# Reading a nanobody interface, mutation by mutation

The target is a bacterial FAS1-like dehydratase domain-containing protein, and the binder is a nanobody.

Target: MAVHGPDLVGRRFSSNHTRSVTAEAISTFAAAIGADSRFTPPTFLISFSVAAAEEFLPTIGFDWTRVVHGDQRFVHHRDVRAGDELSYSSEIESYKNLAGNEFVSIRTDFISALDGESISSTWSTLVFRGEQS

Starting nanobody: ELQLVESGGGLVQAGGSLTVSCAASGFPFLFYMMGWSRQAPGKERELVAAIDSGGSTNYADTVKGRFTISRDNAKNTLYLQMNSLKPEDTAMYYCAKFGIKGGDFVPYWGQGTQVTVSG

Computed backbone of the complex, before any changes:
Amino acid sequence: MAVHGPDLVGRRFSSNHTRSVTAEAISTFAAAIGADSRFTPPTFLISFSVAAAEEFLPTIGFDWTRVVHGDQRFVHHRDVRAGDELSYSSEIESYKNLAGNEFVSIRTDFISALDGESISSTWSTLVFRGEQS
Amino acid sequence: ELQLVESGGGLVQAGGSLTVSCAASGFPFLFYMMGWSRQAPGKERELVAAIDSGGSTNYADTVKGRFTISRDNAKNTLYLQMNSLKPEDTAMYYCAKFGIKGGDFVPYWGQGTQVTVSG
């Protein structure tokens, strides 16, 4: 019996706080991936996207111990910059159960709290292995 | 509760090989950038290798070509294969989980495993 089904599509979570982007965070991330620290790496928001998913998915009953695959995709409307204050909202865009494995796609939109500008959208595609053995 | 448990350290002769591993629990491992740092007595901690969630790797110049970081996301385990070991590789090796805290990109560290290279 599945705890989840297609009615998850459209479930939303909105942040009740902002996250500041510091120059140090950008440069530390760039150094860790071996990139030029003068530029914000295109994948910089992956850490923020993961943090958003950690907030959201437990509220709808997903068990992280069964995650077996994850994929991230980004569309940037502008670069994230030091000094940005990020607010975000997440939405389940798709859900499928194939042979007990759950395929979930989550869109997260990052918006500047300072000026309301859309910054980036991320898509997390996750696969959760079923409990049955 | 978040845990990082390193193992596999030991004494090895110069030129030898060793694999250390890190068992991770309490967080969604496959989504996080992970890494290995090391600290020799009296020295600052040094990032040795990092691997992002997509498998892309980065290495300190001092170990490039000799060390290989890898991850097994199904087992929540991080590895460091160390080849052509030198006495200067002697250090405590720490597993690191990178994340966002207060807008900063910062690591959480394990307890470490000792690697000692003789000769």
């Amino acid at each position: 019996m599945a705890v989840h089904g297609p009615d998850l599509v459209g479930r939303r979570f909105s942040s009740n706080h902002t996250r500041s982007v510091t120059a140090e965070a950008i440069s530390t991330f760039a150094a860790a991936i071996g990139a030029d620290s003068r530029f914000t790496p295109p994948t910089f928001l992956i850490s923020f996207s993961v943090a958003a998913a950690e907030e959201f998915l437990p509220t709808i009953g997903f068990d992280w111990t069964r995650v077996v695959h994850g994929d991230q995709r980004f569309v940037h409307h502008r670069d994230v910059r030091a000094g940005d204050e990020l607010s975000y909202s997440s939405e389940i865009e798709s859900y499928k159960n194939l042979a007990g494995n759950e395929f979930v796609s989550i869109r997260t939109d990052f918006i500047s709290a300072l000026d309301g500008e859309s910054i980036s959208s991320t898509w997390s595609t996750l696969v959760f292995r079923g409990e049955q053995s | 509760e978040l845990q990082l448990v390193e193992s596999g350290g030991g004494l090895v002769q110069a030129g030898g090989s060793l694999t250390v591993s890190c068992a991770a629990s309490g967080f969604p491992f496959l989504f996080y950038m992970m890494g290995w740092s090391r600290q020799a007595p009296g020295k600052e901690r040094e990032l040795v290798a990092a691997i992002d969630s997509g498998g892309s790797t980065n290495y300190a110049d001092t170990v490039k070509g000799r060390f290989t970081i890898s991850r097994d996301n199904a087992k929540n385990t991080l590895y460091l294969q160390m080849n052509s070991l030198k006495p200067e590789d002697t250090a405590m090796y720490y597993c690191a989980k990178f994340g966002i805290k207060g807008g900063d990109f910062v690591p959480y560290w394990g307890q470490g495993t000792q690697v000692t290279v003789s000769g």

Numbering runs sequentially along each chain, with no antibody scheme. The site is largely hydrophobic. The nanobody's CDR1 loop lies against target Val50, Glu54, Trp64 and the stretch from Val67 to Gly70, while CDR2 and CDR3 meet helical residues including Phe29, Ile33 and Phe48.

All structures and binding effects here are computed rather than measured, and may be mistaken. Each trial mutates the best design so far, called the parent.

## 1. p.Phe105Leu

Phe105 in CDR3 rests on target Ala25, Thr28 and Phe29. With leucine, the interaction is predicted to be disfavoured, so the parent stays. The variant has no reliable pose, but leucine may cover too little of this helix.

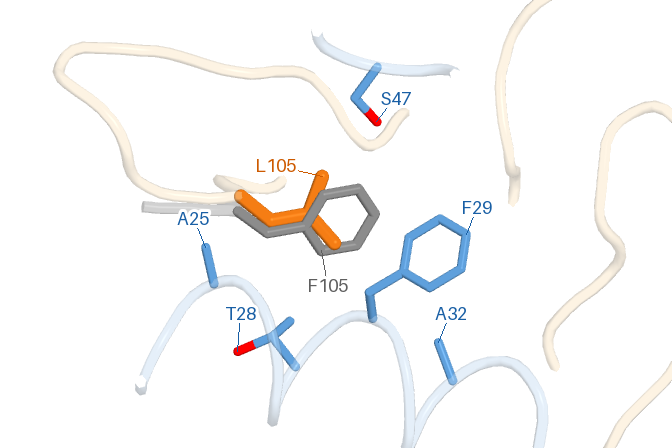
The p.Phe105Leu mutation, with the old side chain gray, the new one orange, and target Ala25, Thr28 and Phe29 among the blue residues. Each close-up shows one of several predicted models, with close polar atoms joined by dashes; the discussion ignores those that don't recur across predictions.

## 2. p.Gly103Asp

Gly103 in CDR3 only grazes target Ser20. The computed verdict is stabilizing, and this variant becomes the parent. Asp103 lies against Ser20 and hydrogen-bonds to its backbone, while the binder's Gly102 backbone bonds to target Arg19. These polar links plausibly secure the loop.

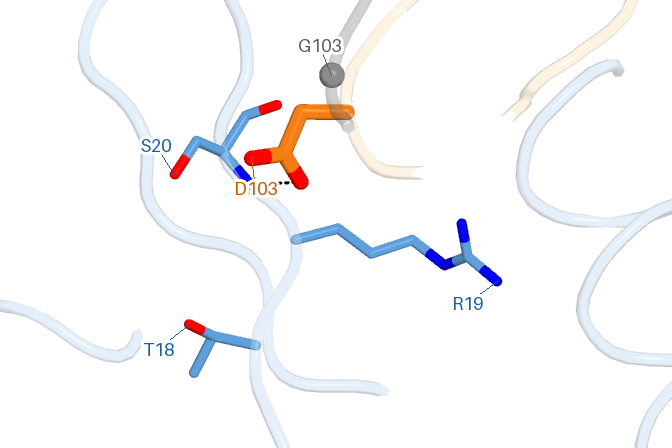
The p.Gly103Asp mutation beside target Thr18, Arg19 and Ser20.

## 3. p.Asn58Phe

Asn58 in CDR2 hydrogen-bonds to the backbone of target Ala32 and touches Ile33 and Gly34. The variant is expected to bind more weakly than the parent, and is dropped. Phenylalanine touches all three residues but cannot form the hydrogen bond, which is the likely cost.

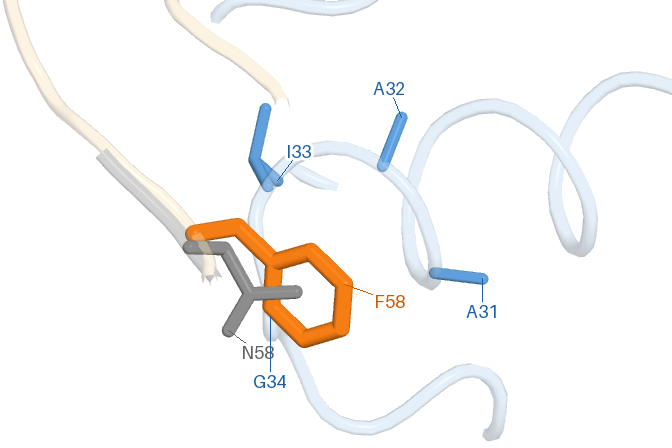
The p.Asn58Phe mutation with target Ala32, Ile33 and Gly34.

## 4. p.Phe105Val

Binder Phe105 now spans target Ala25, Thr28, Phe29 and Ser47. Valine is predicted to disfavour binding, so phenylalanine stays. Of those four residues, Val105 reaches only Ala25. Together with the leucine result, this suggests that the patch needs a broad ring.

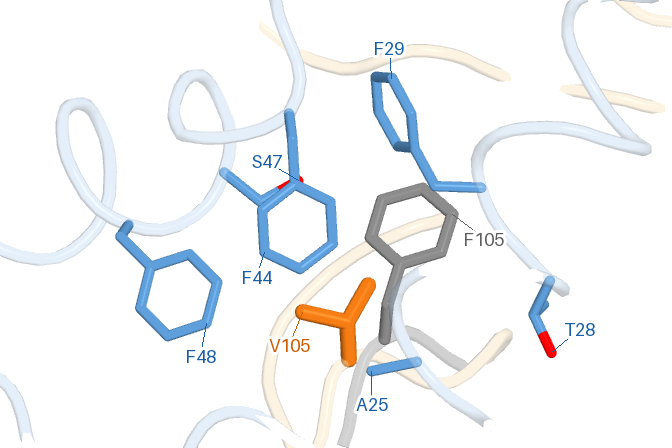
The p.Phe105Val mutation with target Ala25, Thr28, Phe29 and Ser47.

## 5. p.Ala50Tyr

Ala50 in CDR2 sits against target Ala32. The change is computed to be strongly destabilizing and is discarded. No dependable pose emerges, though a gap between two alanines probably has no room for tyrosine.

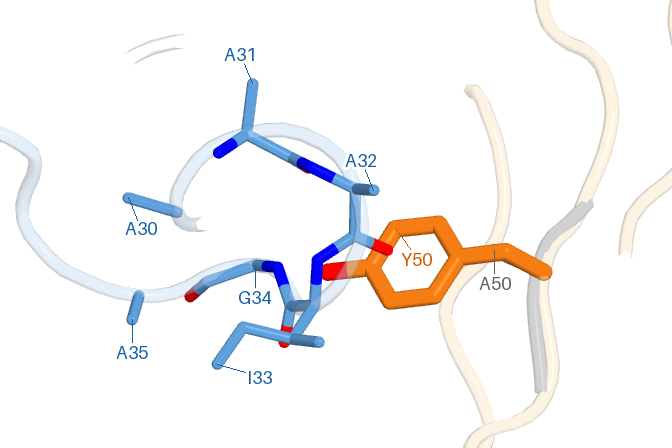
The p.Ala50Tyr variant laid onto the parent's pose, near target Ala30 through Ala35.

## 6. p.Phe31Leu

Phe31 in CDR1 contacts target Val50, Val67, Gly70, Gln72 and Leu126. The variant is expected to bind more strongly than the parent, and replaces it.

Leu31 keeps target Val50, Gly70 and Leu126 and picks up Trp64. Binder Pro28 and Tyr32 settle against target Glu54, although Asp103 loses its hold on target Ser20. A smaller hydrophobic side chain may let CDR1 seat more comfortably.

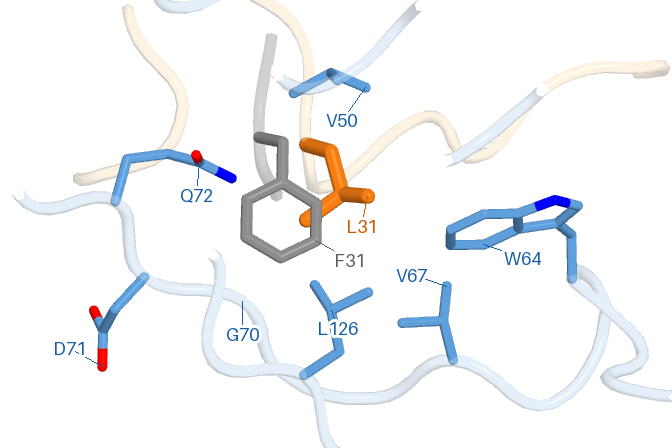
The p.Phe31Leu mutation among target Val50, Trp64, Val67, Gly70 and Leu126.

## 7. p.Phe98Leu

Phe98 in CDR3 leans on target Thr28 and Ala32, and its backbone hydrogen-bonds to Ser47. Under this mutation the modelled interaction is disfavoured, and the parent stands. Leu98 retains the backbone bond but loses both packing contacts, and binder Asn58 loses its bond to target Ala32. The ring's reach seems to matter.

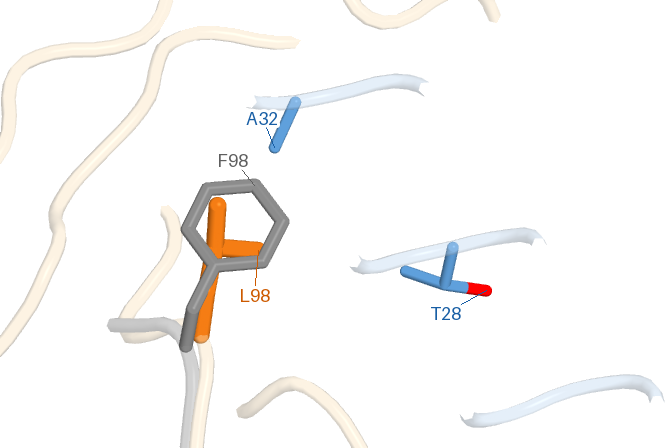
The p.Phe98Leu mutation beside target Thr28 and Ala32.

## 8. p.Asp103Glu

In this parent, binder Asp103 only brushes target His17 through Ser20. The predicted verdict is neutral, so aspartate remains. Glu103 makes a backbone-to-backbone hydrogen bond with target Ser20, and its longer side chain apparently adds little.

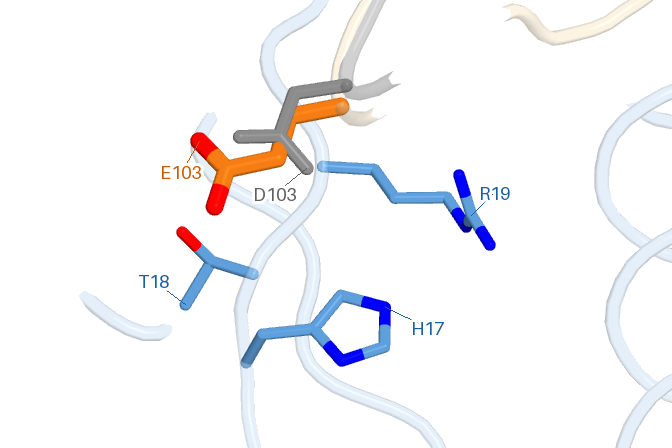
The p.Asp103Glu mutation near target His17, Thr18 and Arg19.

## 9. p.Pro28Arg/p.Ala50Met

Pro28 in CDR1 lies against target Glu54 and Trp64, and binder Ala50 against target Ala32. The pair is expected to bind far more weakly than the parent and is dropped. There is no trustworthy pose to inspect. Losing proline's rigidity or crowding position 50 could be responsible, but the trial cannot separate them.

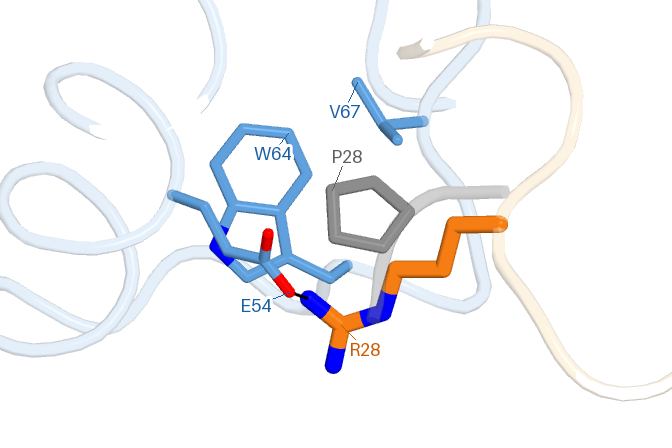
The p.Pro28Arg mutation with target Glu54, Trp64 and Val67.

## 10. p.Leu31Tyr

Binder Leu31 nestles among target Val50, Trp64, Gly70 and Leu126. With tyrosine, binding is predicted to be heavily disfavoured, so leucine stays. Tyr31 keeps only Gly70 and Leu126, and binder Tyr32 and Ile100 also lose some packing. A large ring with a polar tip probably fits this hydrophobic patch poorly.

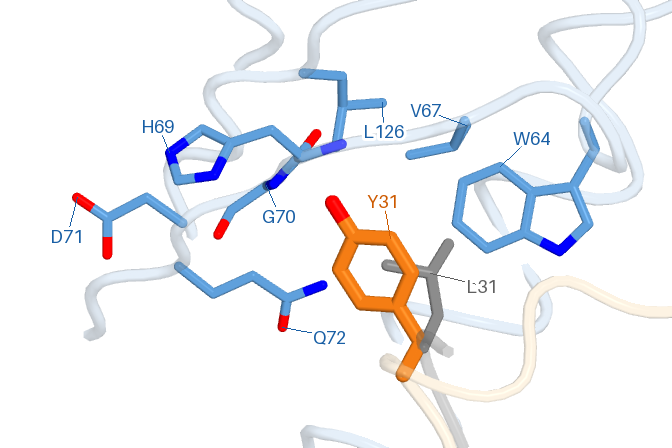
The p.Leu31Tyr mutation among target Trp64, Val67, Gly70 and Leu126.

## 11. p.Phe27Tyr/p.Tyr32Leu

In CDR1, Phe27 hardly reaches target Glu54, whereas Tyr32 hydrogen-bonds to it and rests on both it and target Val50. The computed verdict is strongly destabilizing, and neither mutation is kept. The variant cannot be placed with confidence. Leucine's inability to make that hydrogen bond is a plausible cause, though neither change is tested alone.

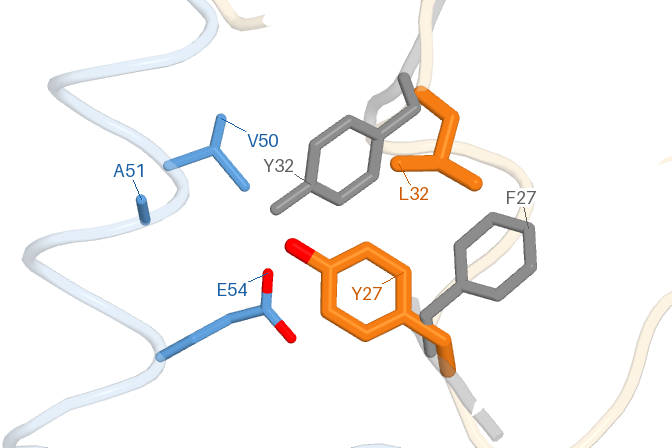
The p.Phe27Tyr/p.Tyr32Leu variant laid onto the parent's pose, by target Val50, Ala51 and Glu54.

## 12. p.Ala50Val/p.Ile100Phe

Binder Ala50 touches target Ala32, and Ile100 in CDR3 touches target Ser47, Phe48 and Ala51. The variant is expected to bind more strongly than the parent, and both mutations carry forward.

The binder's new Val50 still meets target Ala32. Phe100 contacts target Arg19, Phe44, Ser47 and Phe48, while CDR1 contacts shift and Tyr32 gains a hydrogen bond to target Trp64. Aromatic packing is an appealing explanation, but either mutation could supply the gain.

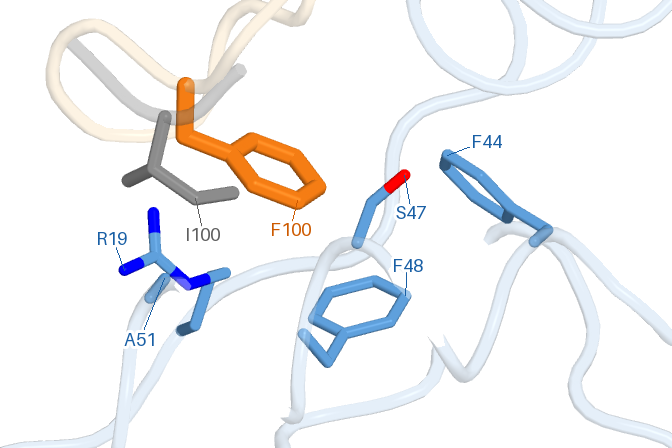
The p.Ile100Phe mutation with target Arg19, Phe44, Ser47 and Phe48.

## 13. p.Val50Phe/p.Phe100Val

Binder Val50 meets target Ala32, and Phe100 covers target Arg19, Phe44, Ser47 and Phe48. With this pair, the modelled interaction is sharply disfavoured, and the parent is retained. No reliable pose is found. Crowding at 50 would fit the tyrosine and methionine variants, and lost coverage at 100 may also contribute.

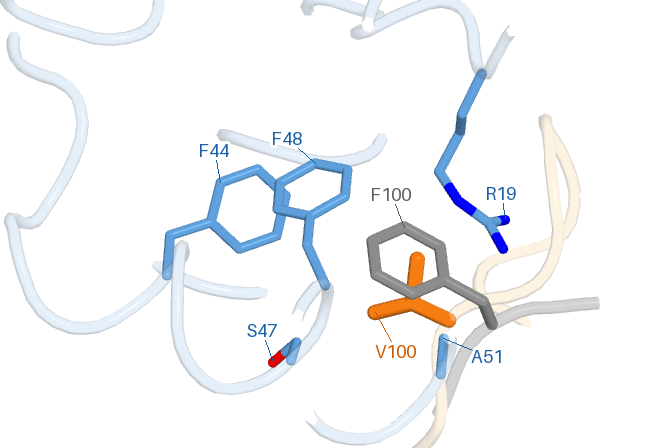
The p.Phe100Val mutation, with the variant laid onto the parent's pose, near target Arg19, Phe44 and Phe48.

## 14. p.Leu30Ser

Leu30 in CDR1 lies along target Val67, Val68 and His69. Serine is predicted to be strongly destabilizing for binding and is not adopted. Ser30 hydrogen-bonds to the backbone of target Val67 but gives up leucine's packing. One polar bond seems a poor trade for that buried surface.

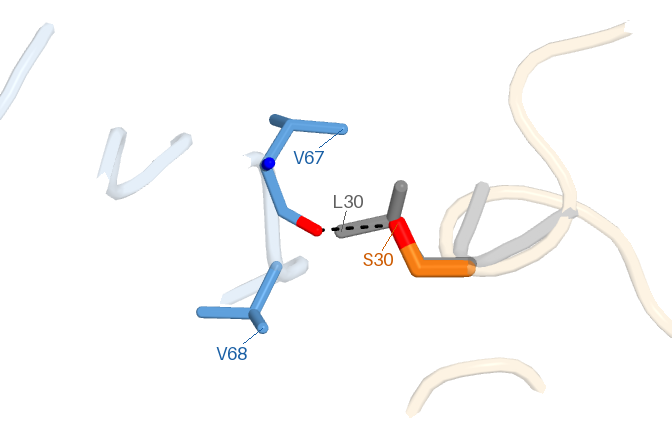
The p.Leu30Ser mutation, with the parent laid onto the new pose, beside target Val67 and Val68.

## 15. p.Phe98Tyr

Binder Phe98 now makes only glancing contact with target Ala32. The variant is predicted to bind more strongly than the parent, and takes its place. Tyr98 rests against target Ala32, while framework Leu47 loses contact with that residue. Extra reach may help, consistent with the shorter leucine faring worse, but the contacts show no specific role for the hydroxyl.

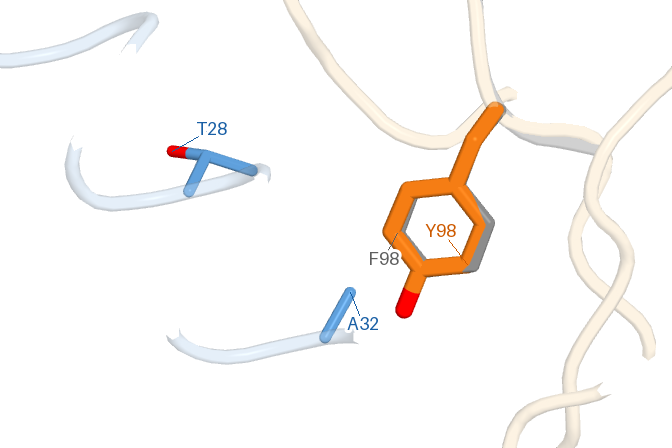
The p.Phe98Tyr mutation beside target Thr28 and Ala32.

## What this target wants

The best design carries p.Phe31Leu/p.Ala50Val/p.Phe98Tyr/p.Ile100Phe/p.Gly103Asp. It is predicted to bind far better than the start, with a confidently modelled interface.

Final nanobody: ELQLVESGGGLVQAGGSLTVSCAASGFPFLLYMMGWSRQAPGKERELVAVIDSGGSTNYADTVKGRFTISRDNAKNTLYLQMNSLKPEDTAMYYCAKYGFKGDDFVPYWGQGTQVTVSG

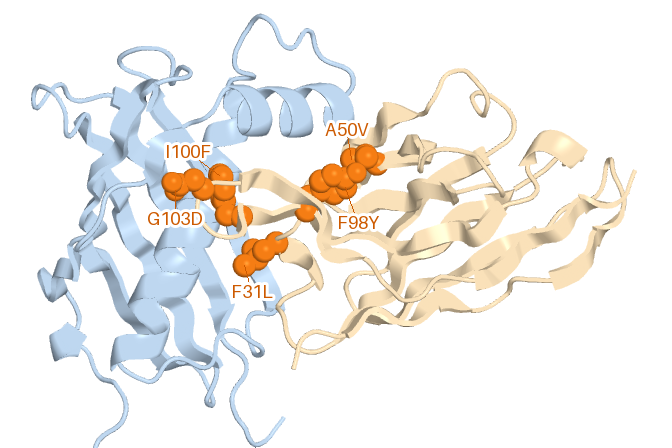
The final complex, with the target pale blue, the binder pale orange and the side chains that differ from the start as orange spheres.

In CDR1, the predictions favour leucines at 30 and 31 against the target surface around Val67, and the best design keeps Tyr32 bonded to target Glu54 and Trp64. In CDR3, they favour aromatic rings against the target's helices: Tyr98, Phe105 and probably Phe100, whose gain comes together with binder Val50. They also favour Asn58 and an acidic residue at 103, both within hydrogen-bonding reach of the target backbone.

The predictions argue against bulky side chains at binder position 50, rings at 31 or 58, serine at 30, and smaller aliphatic replacements for the rings at 98 and 105.